A tyrosine sat on a beta sheet of the target, a Streptomyces restriction endonuclease, with valines and arginines nearby. The binder was an 84-residue miniprotein. All structures and binding effects described here were computed, and none was measured experimentally.

Target sequence: MVLLGTAAIGGLRWHREVARRRGGRYSAAELSRLDDRGLTVAATRMLRRDGWHVVDVGEPGRPRLYASRQGRQLDVGFRPVDSADEGGSGFAPLREVGRPGPDGLLRVVVHRGDFSRADVLWASRQGGVLLDGNQLGRWAAGSRLDELGL

Starting binder, the first lead: GKIKKFKIRVLDDDTDEFEEYEFIVTNFDADSDNPSLTITRVSDGKTWTADKKQAKAYRKLVKDDDDDDEKAAFLAGLINVDQL

Predicted starting complex, target first:
Amino acid sequence: MVLLGTAAIGGLRWHREVARRRGGRYSAAELSRLDDRGLTVAATRMLRRDGWHVVDVGEPGRPRLYASRQGRQLDVGFRPVDSADEGGSGFAPLREVGRPGPDGLLRVVVHRGDFSRADVLWASRQGGVLLDGNQLGRWAAGSRLDELGL
Amino acid sequence: GKIKKFKIRVLDDDTDEFEEYEFIVTNFDADSDNPSLTITRVSDGKTWTADKKQAKAYRKLVKDDDDDDEKAAFLAGLINVDQL
């Protein structure tokens, strides 16, 4: 009796956690454990939570989400979660990850960590938007993109 | 240049896997006052046809010699994900 009741409670909590993530809500701990594919899935769910239609138009290993809602468009790129090719030298310049778009298309780059000063300068000159780990965490917790300054 | 083919991936909420769809640009008439633009899904031949505003916008994008990824992103915007 007690063992069956404990399993039922655990099963209900597990279903709630899965449903929460499918609804586009992630804790900071969950975000920190995502690989590149997991981050792509999470971003898709968070965009869908905000009412965006989302497709991936990139290539395997280099996702690029195109999102649309009510005449607005986003082009979402990702900085790799672990920059495996660097060893300790840092990240590649941002322009290799994203680039400026035409009118009505906002370019966004997502990274679980921090962006370099070079990244920030690039984004400032090109009109791109950077979502660092702190902003990503707020978004994952339920903030809307317009509350993040988009 | 023009692109002839592109792929999109759409997250399936039931399986938590991305499903891939391939498309061909089967009609793009840039030279008339009323340009036309149609894409066709390779798997079953279903088509999506741009309205006049969309076709003109795509003509401008192609004329400006932009990146092929931008062209694919534009064409993906013609697709209603619920109809895939």
């Amino acid at each position: 009796m007690v063992l069956l009741g404990t399993a039922a409670i655990g099963g209900l909590r597990w279903h709630r956690e899965v449903a929460r993530r499918r609804g586009g809500r992630y804790s900071a701990a969950e975000l920190s454990r995502l690989d590149d594919r997991g981050l792509t899935v999470a971003a898709t769910r968070m965009l869908r939570r905000d009412g965006w239609h989302v497709v991936d138009v990139g290539e395997p290993g280099r996702p690029r989400l195109y999102a649309s809602r009510q005449g607005r468009q986003l082009d979402v790129g990702f900085r790799p979660v672990d920059s495996a090719d660097e060893g300790g030298s840092g990240f590649a310049p941002l322009r290799e990850v994203g680039r400026p778009g035409p009118d009505g298309l906002l370019r966004v780059v997502v990274h679980r960590g921090d962006f370099s000063r070079a990244d920030v300068l690039w984004a400032s000159r090109q009109g791109g938007v950077l979502l660092d780990g702190n902003q990503l965490g707020r978004w994952a917790a339920g903030s809307r993109l317009d509350e993040l300054g988009l | 240049g023009k692109i002839k083919k592109f792929k999109i991936r759409v997250l399936d909420d039931d399986t938590d896997e991305f499903e891939e769809y391939e498309f061909i640009v089967t009609n793009f008439d840039a030279d008339s006052d009323n340009p036309s633009l149609t894409i066709t899904r390779v798997s079953d031949g279903k088509t999506w046809t741009a309205d006049k505003k969309q076709a003109k916008a795509y003509r401008k994008l192609v004329k400006d010699d932009d990146d092929d990824d931008e062209k694919a992103a534009f064409l993906a915007g013609l697709i209603n994900v619920d109809q895939l």

## Round 1: The first strand

By the model's reckoning, the Ile8→Tyr/Arg9→Tyr/Leu11→Gln variant was a far weaker binder than the start, with no reliable pose. Originally, Ile8 lay against target Val55, Arg9 paired with target Asp56 through both backbone and charge, and Leu11 rested on target Val41 and Thr44. Any of these changes could have been responsible.

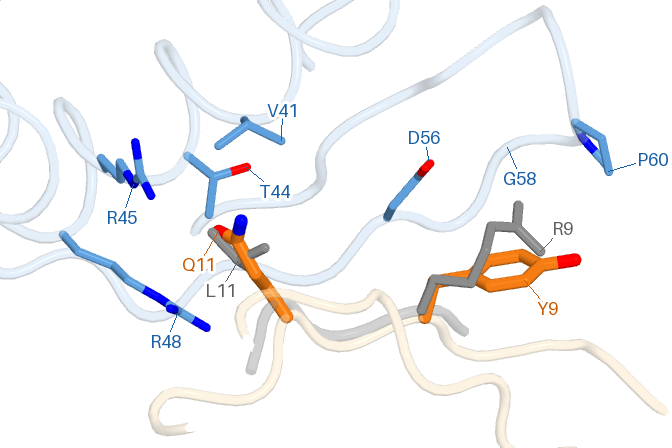
Arg9→Tyr/Leu11→Gln overlaid on the lead's pose near target Val41, Thr44 and Asp56, with old side chains gray, new ones orange and target residues blue. Only one of the repeated predictions is pictured each time, with dashes for its possible hydrogen bonds; the discussion ignores those that don't recur across predictions.

## Round 2: Positions 11 and 70

With Leu11→Ile/Glu70→Met, the binder was predicted to bind much less strongly, and could not be placed with confidence. Methionine could not keep Glu70's salt bridge to target Arg107. Isoleucine remained hydrophobic, but it branches closer to the backbone than leucine and may have fitted poorly.

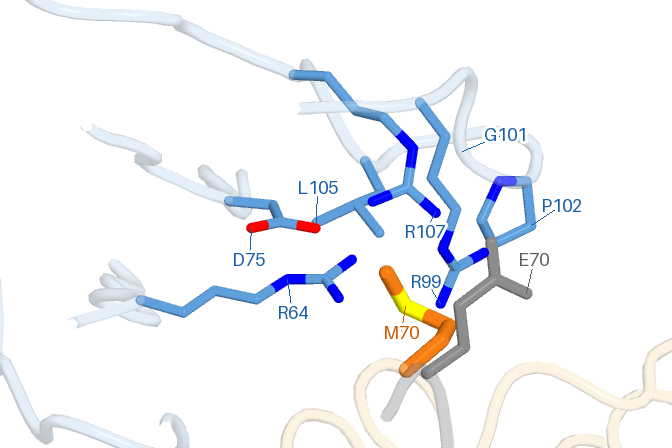
Glu70→Met overlaid on the lead's pose near target Arg64 and Arg107.

## Round 3: Positions 67 and 69

Predicted binding strength for Asp67→Glu/Asp69→Glu seemed level with the current lead. Asp67 had no steady partner, while Asp69 formed a salt bridge with target Arg64. Both longer glutamates only grazed the target, suggesting that this bridge was dispensable.

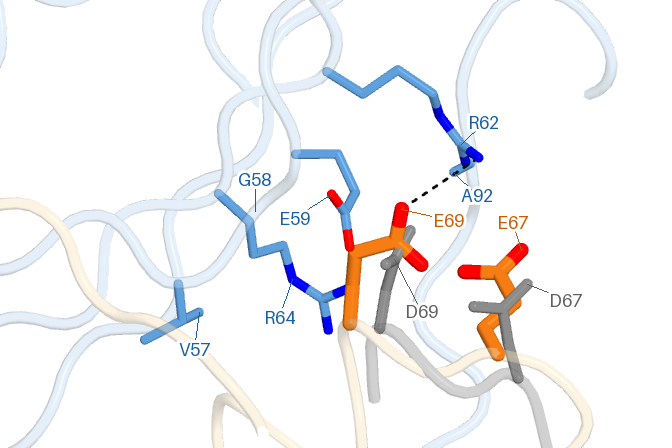
Asp67→Glu/Asp69→Glu near target Val57 and Arg64, with the old binder overlaid on the new pose.

## Round 4: Positions 8, 13 and 69

The model judged Ile8→Met/Asp13→Glu/Asp69→His a weaker binder. Glu13 preserved the salt bridge to target Arg48, but Met8 only brushed target Val55 and His69 lost target Arg64. The pose shifted, pulling binder Val10 off target Val55 and binder Ala73 off target Tyr66. Looser hydrophobic packing was a plausible cause.

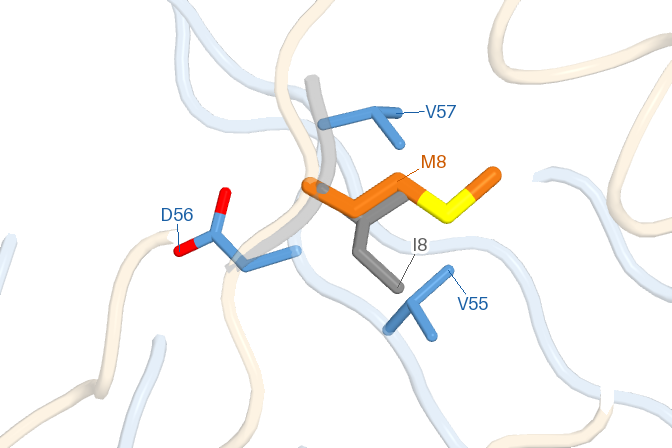
Ile8→Met beside target Val55, Asp56 and Val57.

## Round 5: Positions 7 and 70

Given Lys7→Arg/Glu70→Lys, the binder was expected to hold about as strongly as before. Position 7 stayed at the fringe of the interface. Lys70 gave up the bridge to target Arg107 and leaned against target Pro102 and Leu105, so this pose tolerated even a charge reversal.

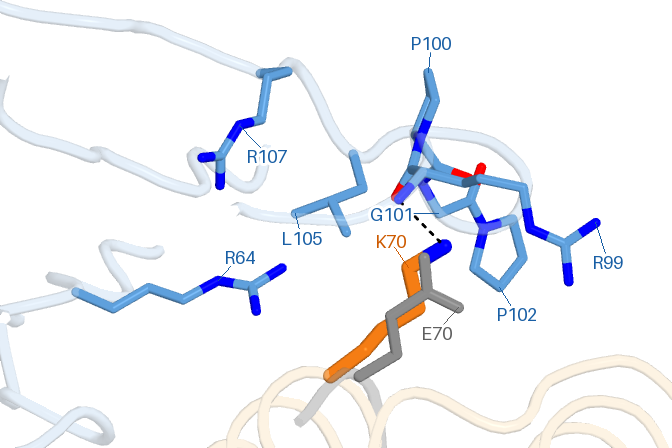
Glu70→Lys near target Pro102, Leu105 and Arg107.

## Round 6: Positions 17 and 70

Modelled affinity for Glu17→Arg/Glu70→Tyr appeared level with the current lead. Either residue at position 17 only skimmed target Arg37. Tyr70 traded the salt bridge for contact with target Arg64 and Asp75, apparently an even exchange.

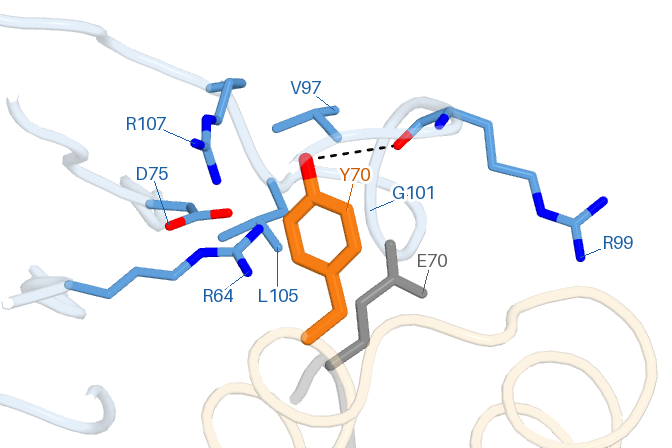
Glu70→Tyr near target Arg64, Asp75 and Arg107.

## Round 7: Positions 8 and 11

In the model's estimate, Ile8→Arg/Leu11→Glu was a far weaker binder, without a dependable pose. Both changes put charges where hydrophobic side chains had met target Val55, Val41 and Thr44. Burying a charge strips away its water, a cost that may have outweighed any attraction to nearby residues.

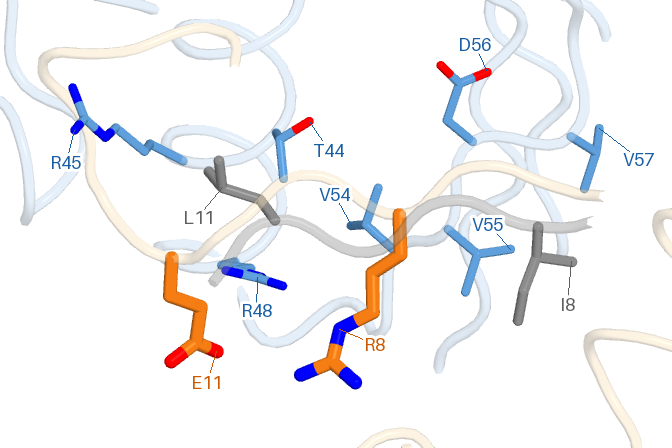
Ile8→Arg/Leu11→Glu overlaid on the lead's pose near target Thr44, Arg48 and Val55.

## Round 8: Positions 55, 73 and 82

Carrying Ala55→Val/Ala73→Pro/Asp82→Ser, the binder was predicted to bind about as strongly. Binder position 55 stayed out of contact. Pro73 met target Val57 and Arg64 in place of Tyr66, and Ser82 reached target His53, but binder Val10 left target Val55. Gains and losses seemed to cancel.

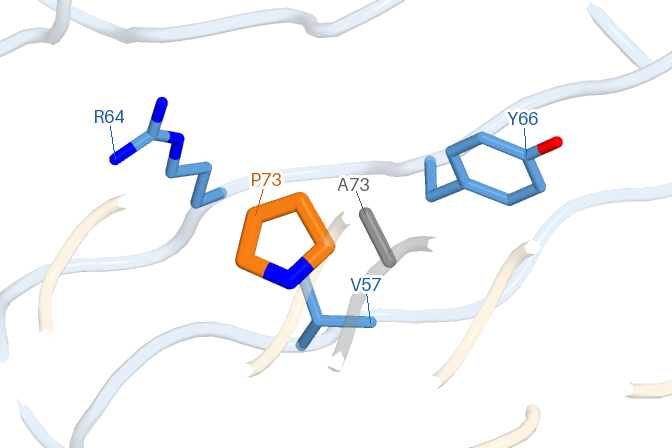
Ala73→Pro near target Val57, Arg64 and Tyr66.

## Round 9: Positions 7, 16 and 77

Computed binding for Lys7→Ser/Asp16→Thr/Gly77→Gln looked much like the current lead's. Positions 7 and 77 remained peripheral. Thr16 surrendered salt bridges to target Arg22 and Arg45, but touched target Val41 and made a backbone hydrogen bond to target Arg37, which perhaps compensated.

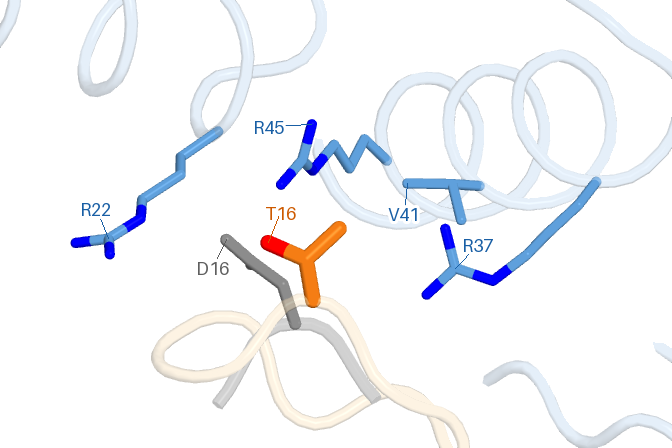
Asp16→Thr among target Arg22, Arg37, Val41 and Arg45.

## Round 10: Positions 11 and 70

By the model's reckoning, Leu11→Val/Glu70→Lys was a far weaker binder, and its pose was uncertain. Lys70 had been tolerated in round 5, which pointed to position 11. The shorter valine probably could not fill leucine's place against target Val41 and Thr44.

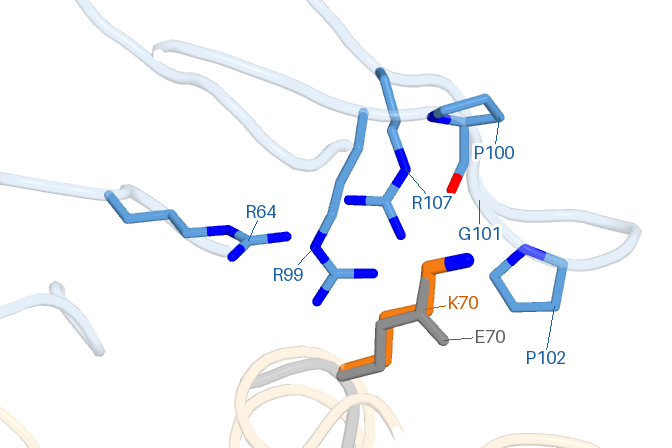
Glu70→Lys overlaid on the lead's pose near target Arg64, Pro102 and Arg107.

## Round 11: Positions 8, 11 and 76

With Ile8→Thr/Leu11→Met/Ala76→Glu, the binder was expected to bind much less strongly, and no trustworthy pose emerged. Thr8 and Glu76 brought polar groups to positions beside target Val55, while Met11 replaced leucine's fork with a flexible, unbranched chain. Their effects could not be separated.

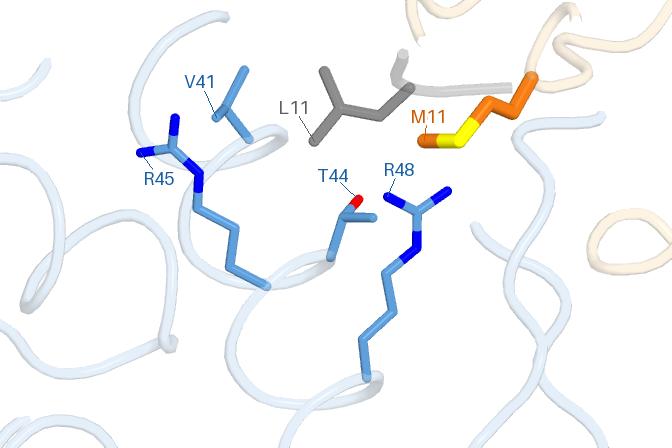
Leu11→Met overlaid on the lead's pose near target Val41, Thr44 and Arg48.

## Round 12: Positions 9, 73 and 81

Predicted binding strength for Arg9→Asn/Ala73→Phe/Val81→Leu was higher, and this variant became the current lead. Ala73 had rested only on target Tyr66, whereas the phenylalanine ring also reached target Val57, Arg64, Asp75 and Leu105. Val81 had hardly met the sheet, but Leu81 settled against target His53, Val55 and Tyr66.

Asn9 kept the backbone pairing with target Asp56 while losing the salt bridge, and binder Glu70 gained a bridge to target Arg64. Fuller hydrophobic coverage around target Tyr66 was the likely benefit, though no change was tested alone.

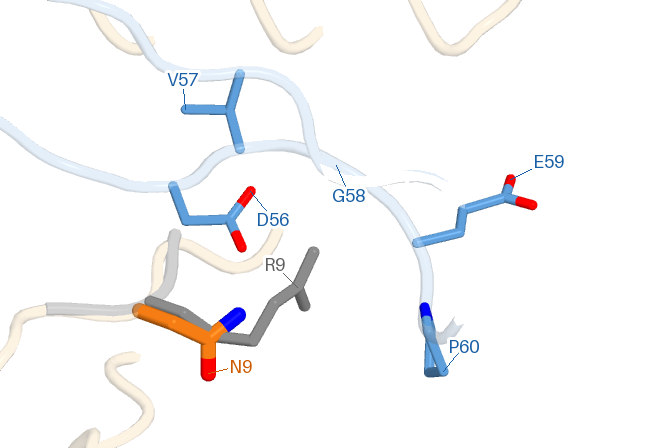
Arg9→Asn beside target Asp56, Gly58 and Glu59.

## Round 13: Positions 11, 18 and 73

The model rated Leu11→Trp/Phe18→Met/Phe73→Arg a far weaker binder than the current lead and found no convincing pose. Tryptophan may have been too bulky beside target Thr44, Met18 removed the ring lying on target Val41, and Arg73 brought positive charge toward target Arg64.

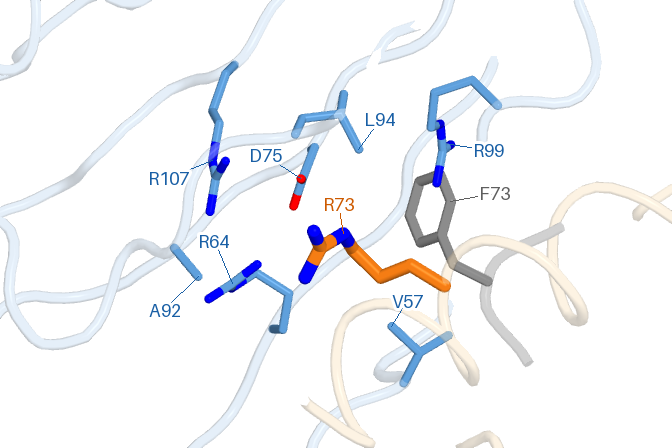
Phe73→Arg near target Val57, Arg64 and Asp75.

## Round 14: Positions 9 and 61

Once given Asn9→Arg/Leu61→Met, the binder was predicted to bind more strongly, and it became the current lead, retaining Phe73 and Leu81. Arg9 restored the salt bridge to target Asp56 and a hydrogen bond to the backbone of target Gly58. Met61 only grazed target Arg99, but binder Asp64 and Asp66 now formed salt bridges with that arginine. Either change could have contributed.

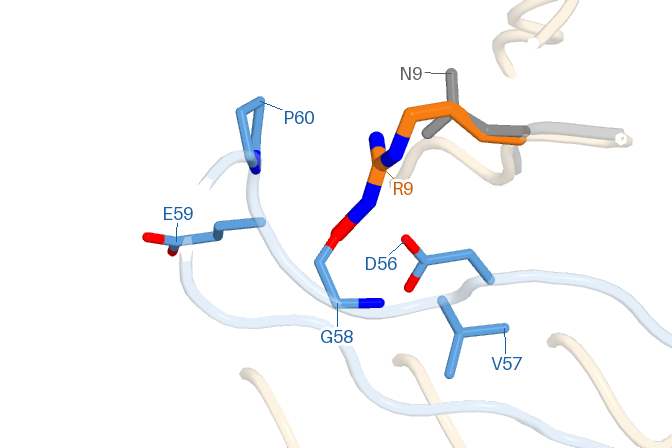
Asn9→Arg beside target Asp56, Gly58 and Glu59.

## Round 15: Positions 63, 73 and 82

Modelled affinity for Lys63→Glu/Phe73→Ala/Asp82→Asn seemed far lower than for the current lead. Position 63 made no steady contact either way, and Asn82 gained a hydrogen bond to target His53. Ala73, however, only skimmed target Val57 and Tyr66, and the pose shifted. Losing the ring was the likeliest explanation.

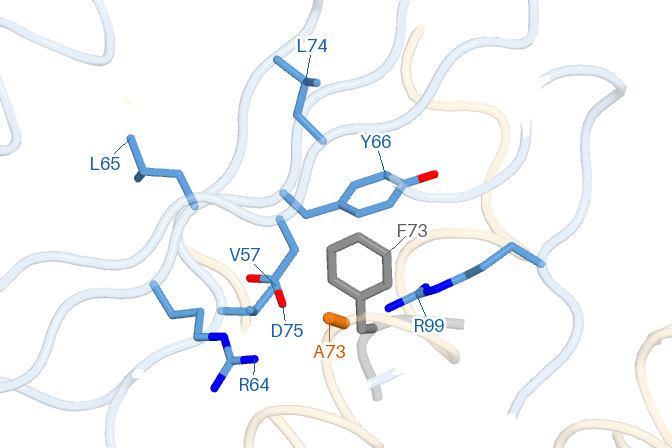
Phe73→Ala near target Val57, Arg64, Tyr66 and Asp75.

## Round 16: Positions 10, 61 and 81

By the model's reckoning, Val10→Ile/Met61→Ser/Leu81→Val was a much weaker binder. Ile10 gained contact with target Val55, but neither Ser61 nor Val81 held on to the target. Binder Ile8 also left target Val57, and binder Phe73 left target Arg64. Valine seemed too short to replace Leu81.

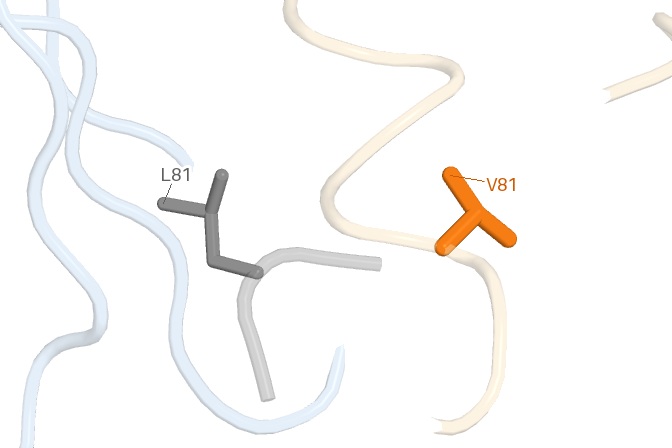
Leu81→Val, with the old binder overlaid on the new pose and no target residue near enough to draw.

## Round 17: Positions 11 and 81

With Leu11→Val/Leu81→Pro, the binder was expected to bind far less strongly, and its placement was unreliable. Both leucines had covered hydrophobic surface, at target Val41 and around target Val55 respectively. Each replacement had less reach, and proline also constrained the backbone.

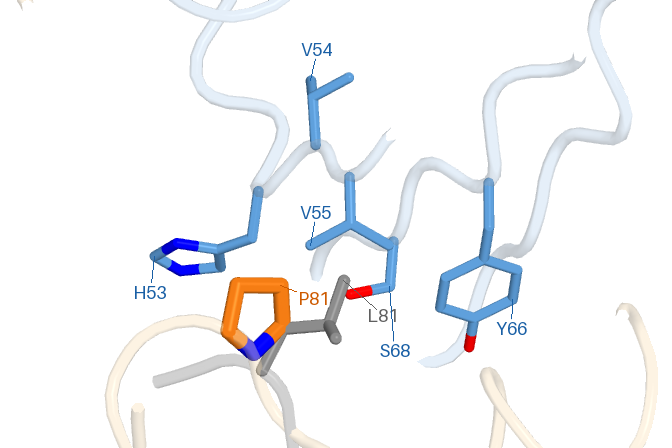
Leu81→Pro near target His53, Val55 and Tyr66.

## Round 18: Positions 16, 66 and 81

Computed binding for Asp16→Glu/Asp66→Asn/Leu81→Arg appeared far weaker. Glu16 kept the bridge to target Arg45 but lost target Arg22, and neutral Asn66 let go of target Arg99, as did binder Asp64. Arg81 still touched target His53, but left target Val55 and Tyr66 and sat near target Arg48, where like charges probably repelled.

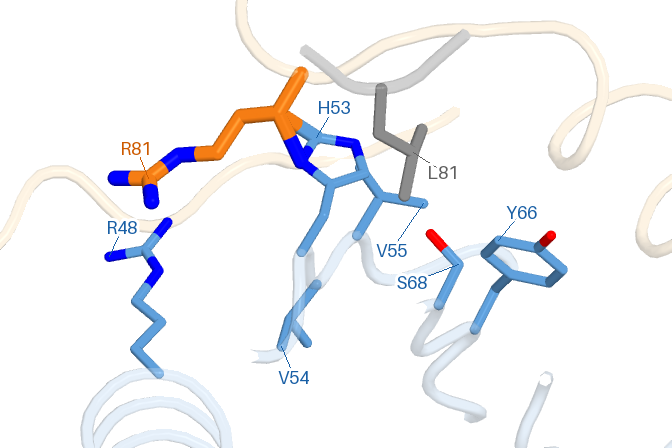
Leu81→Arg near target Arg48, His53, Val55 and Tyr66.

## Round 19: Positions 9 and 70

The model judged Arg9→Thr/Glu70→Arg a far weaker binder. Thr9 retained only the backbone pairing with target Asp56. Arg70 forfeited bridges to target Arg64 and Arg95, and binder Asp64 and Asp66 lost target Arg99. Lysine at position 70 had been tolerated in the starting design, but this lead may have relied more on its acidic cluster.

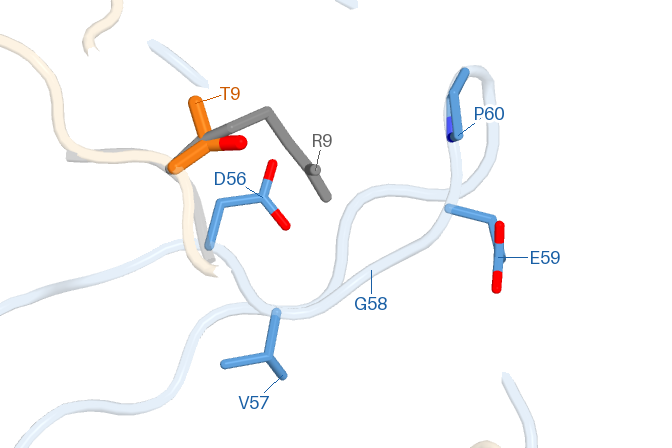
Arg9→Thr beside target Asp56, Gly58 and Glu59.

## What the predictions favored

The best design came from round 14 and differed from the start by Leu61→Met/Ala73→Phe/Val81→Leu. It was predicted to bind far more strongly than the start, with a confidently modelled interface.

Final binder: GKIKKFKIRVLDDDTDEFEEYEFIVTNFDADSDNPSLTITRVSDGKTWTADKKQAKAYRKMVKDDDDDDEKAFFLAGLINLDQL

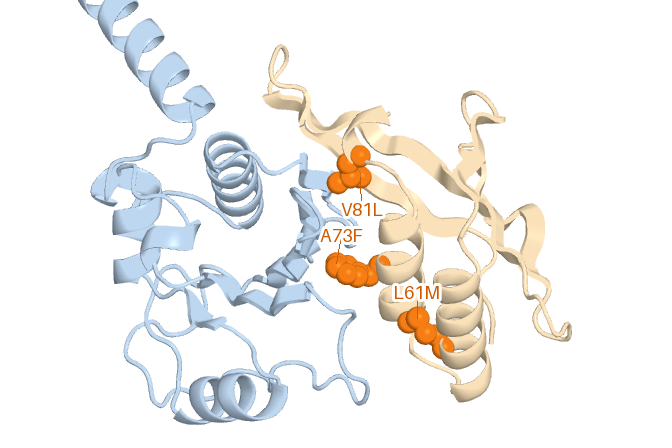
The final complex, with the target pale blue, the binder pale orange and side chains differing from the start as orange spheres.

The predictions favored well-fitted hydrophobic side chains on the binder: Leu11 against target Val41 and Thr44, Phe18 on target Val41, Ile8 on target Val55 and Val57, and Phe73 and Leu81 around target Tyr66. Every variant that replaced Leu11 lost its pose, even with similar side chains, although each carried other changes too.

Around that core, the models favored complementary charges. Binder Arg9 paired with target Asp56, while binder Asp13, Asp16, Glu17, Asp64, Asp66 and Glu70 met the target's arginines. Several salt bridges proved replaceable in the starting design, so these appeared more negotiable than the packing.

The predictions argued against reshaping Leu11, making position 8 polar, shrinking Phe73 or Leu81, and placing arginine at binder positions 70, 73 or 81 of the final design, where it would face the target's own positive charges.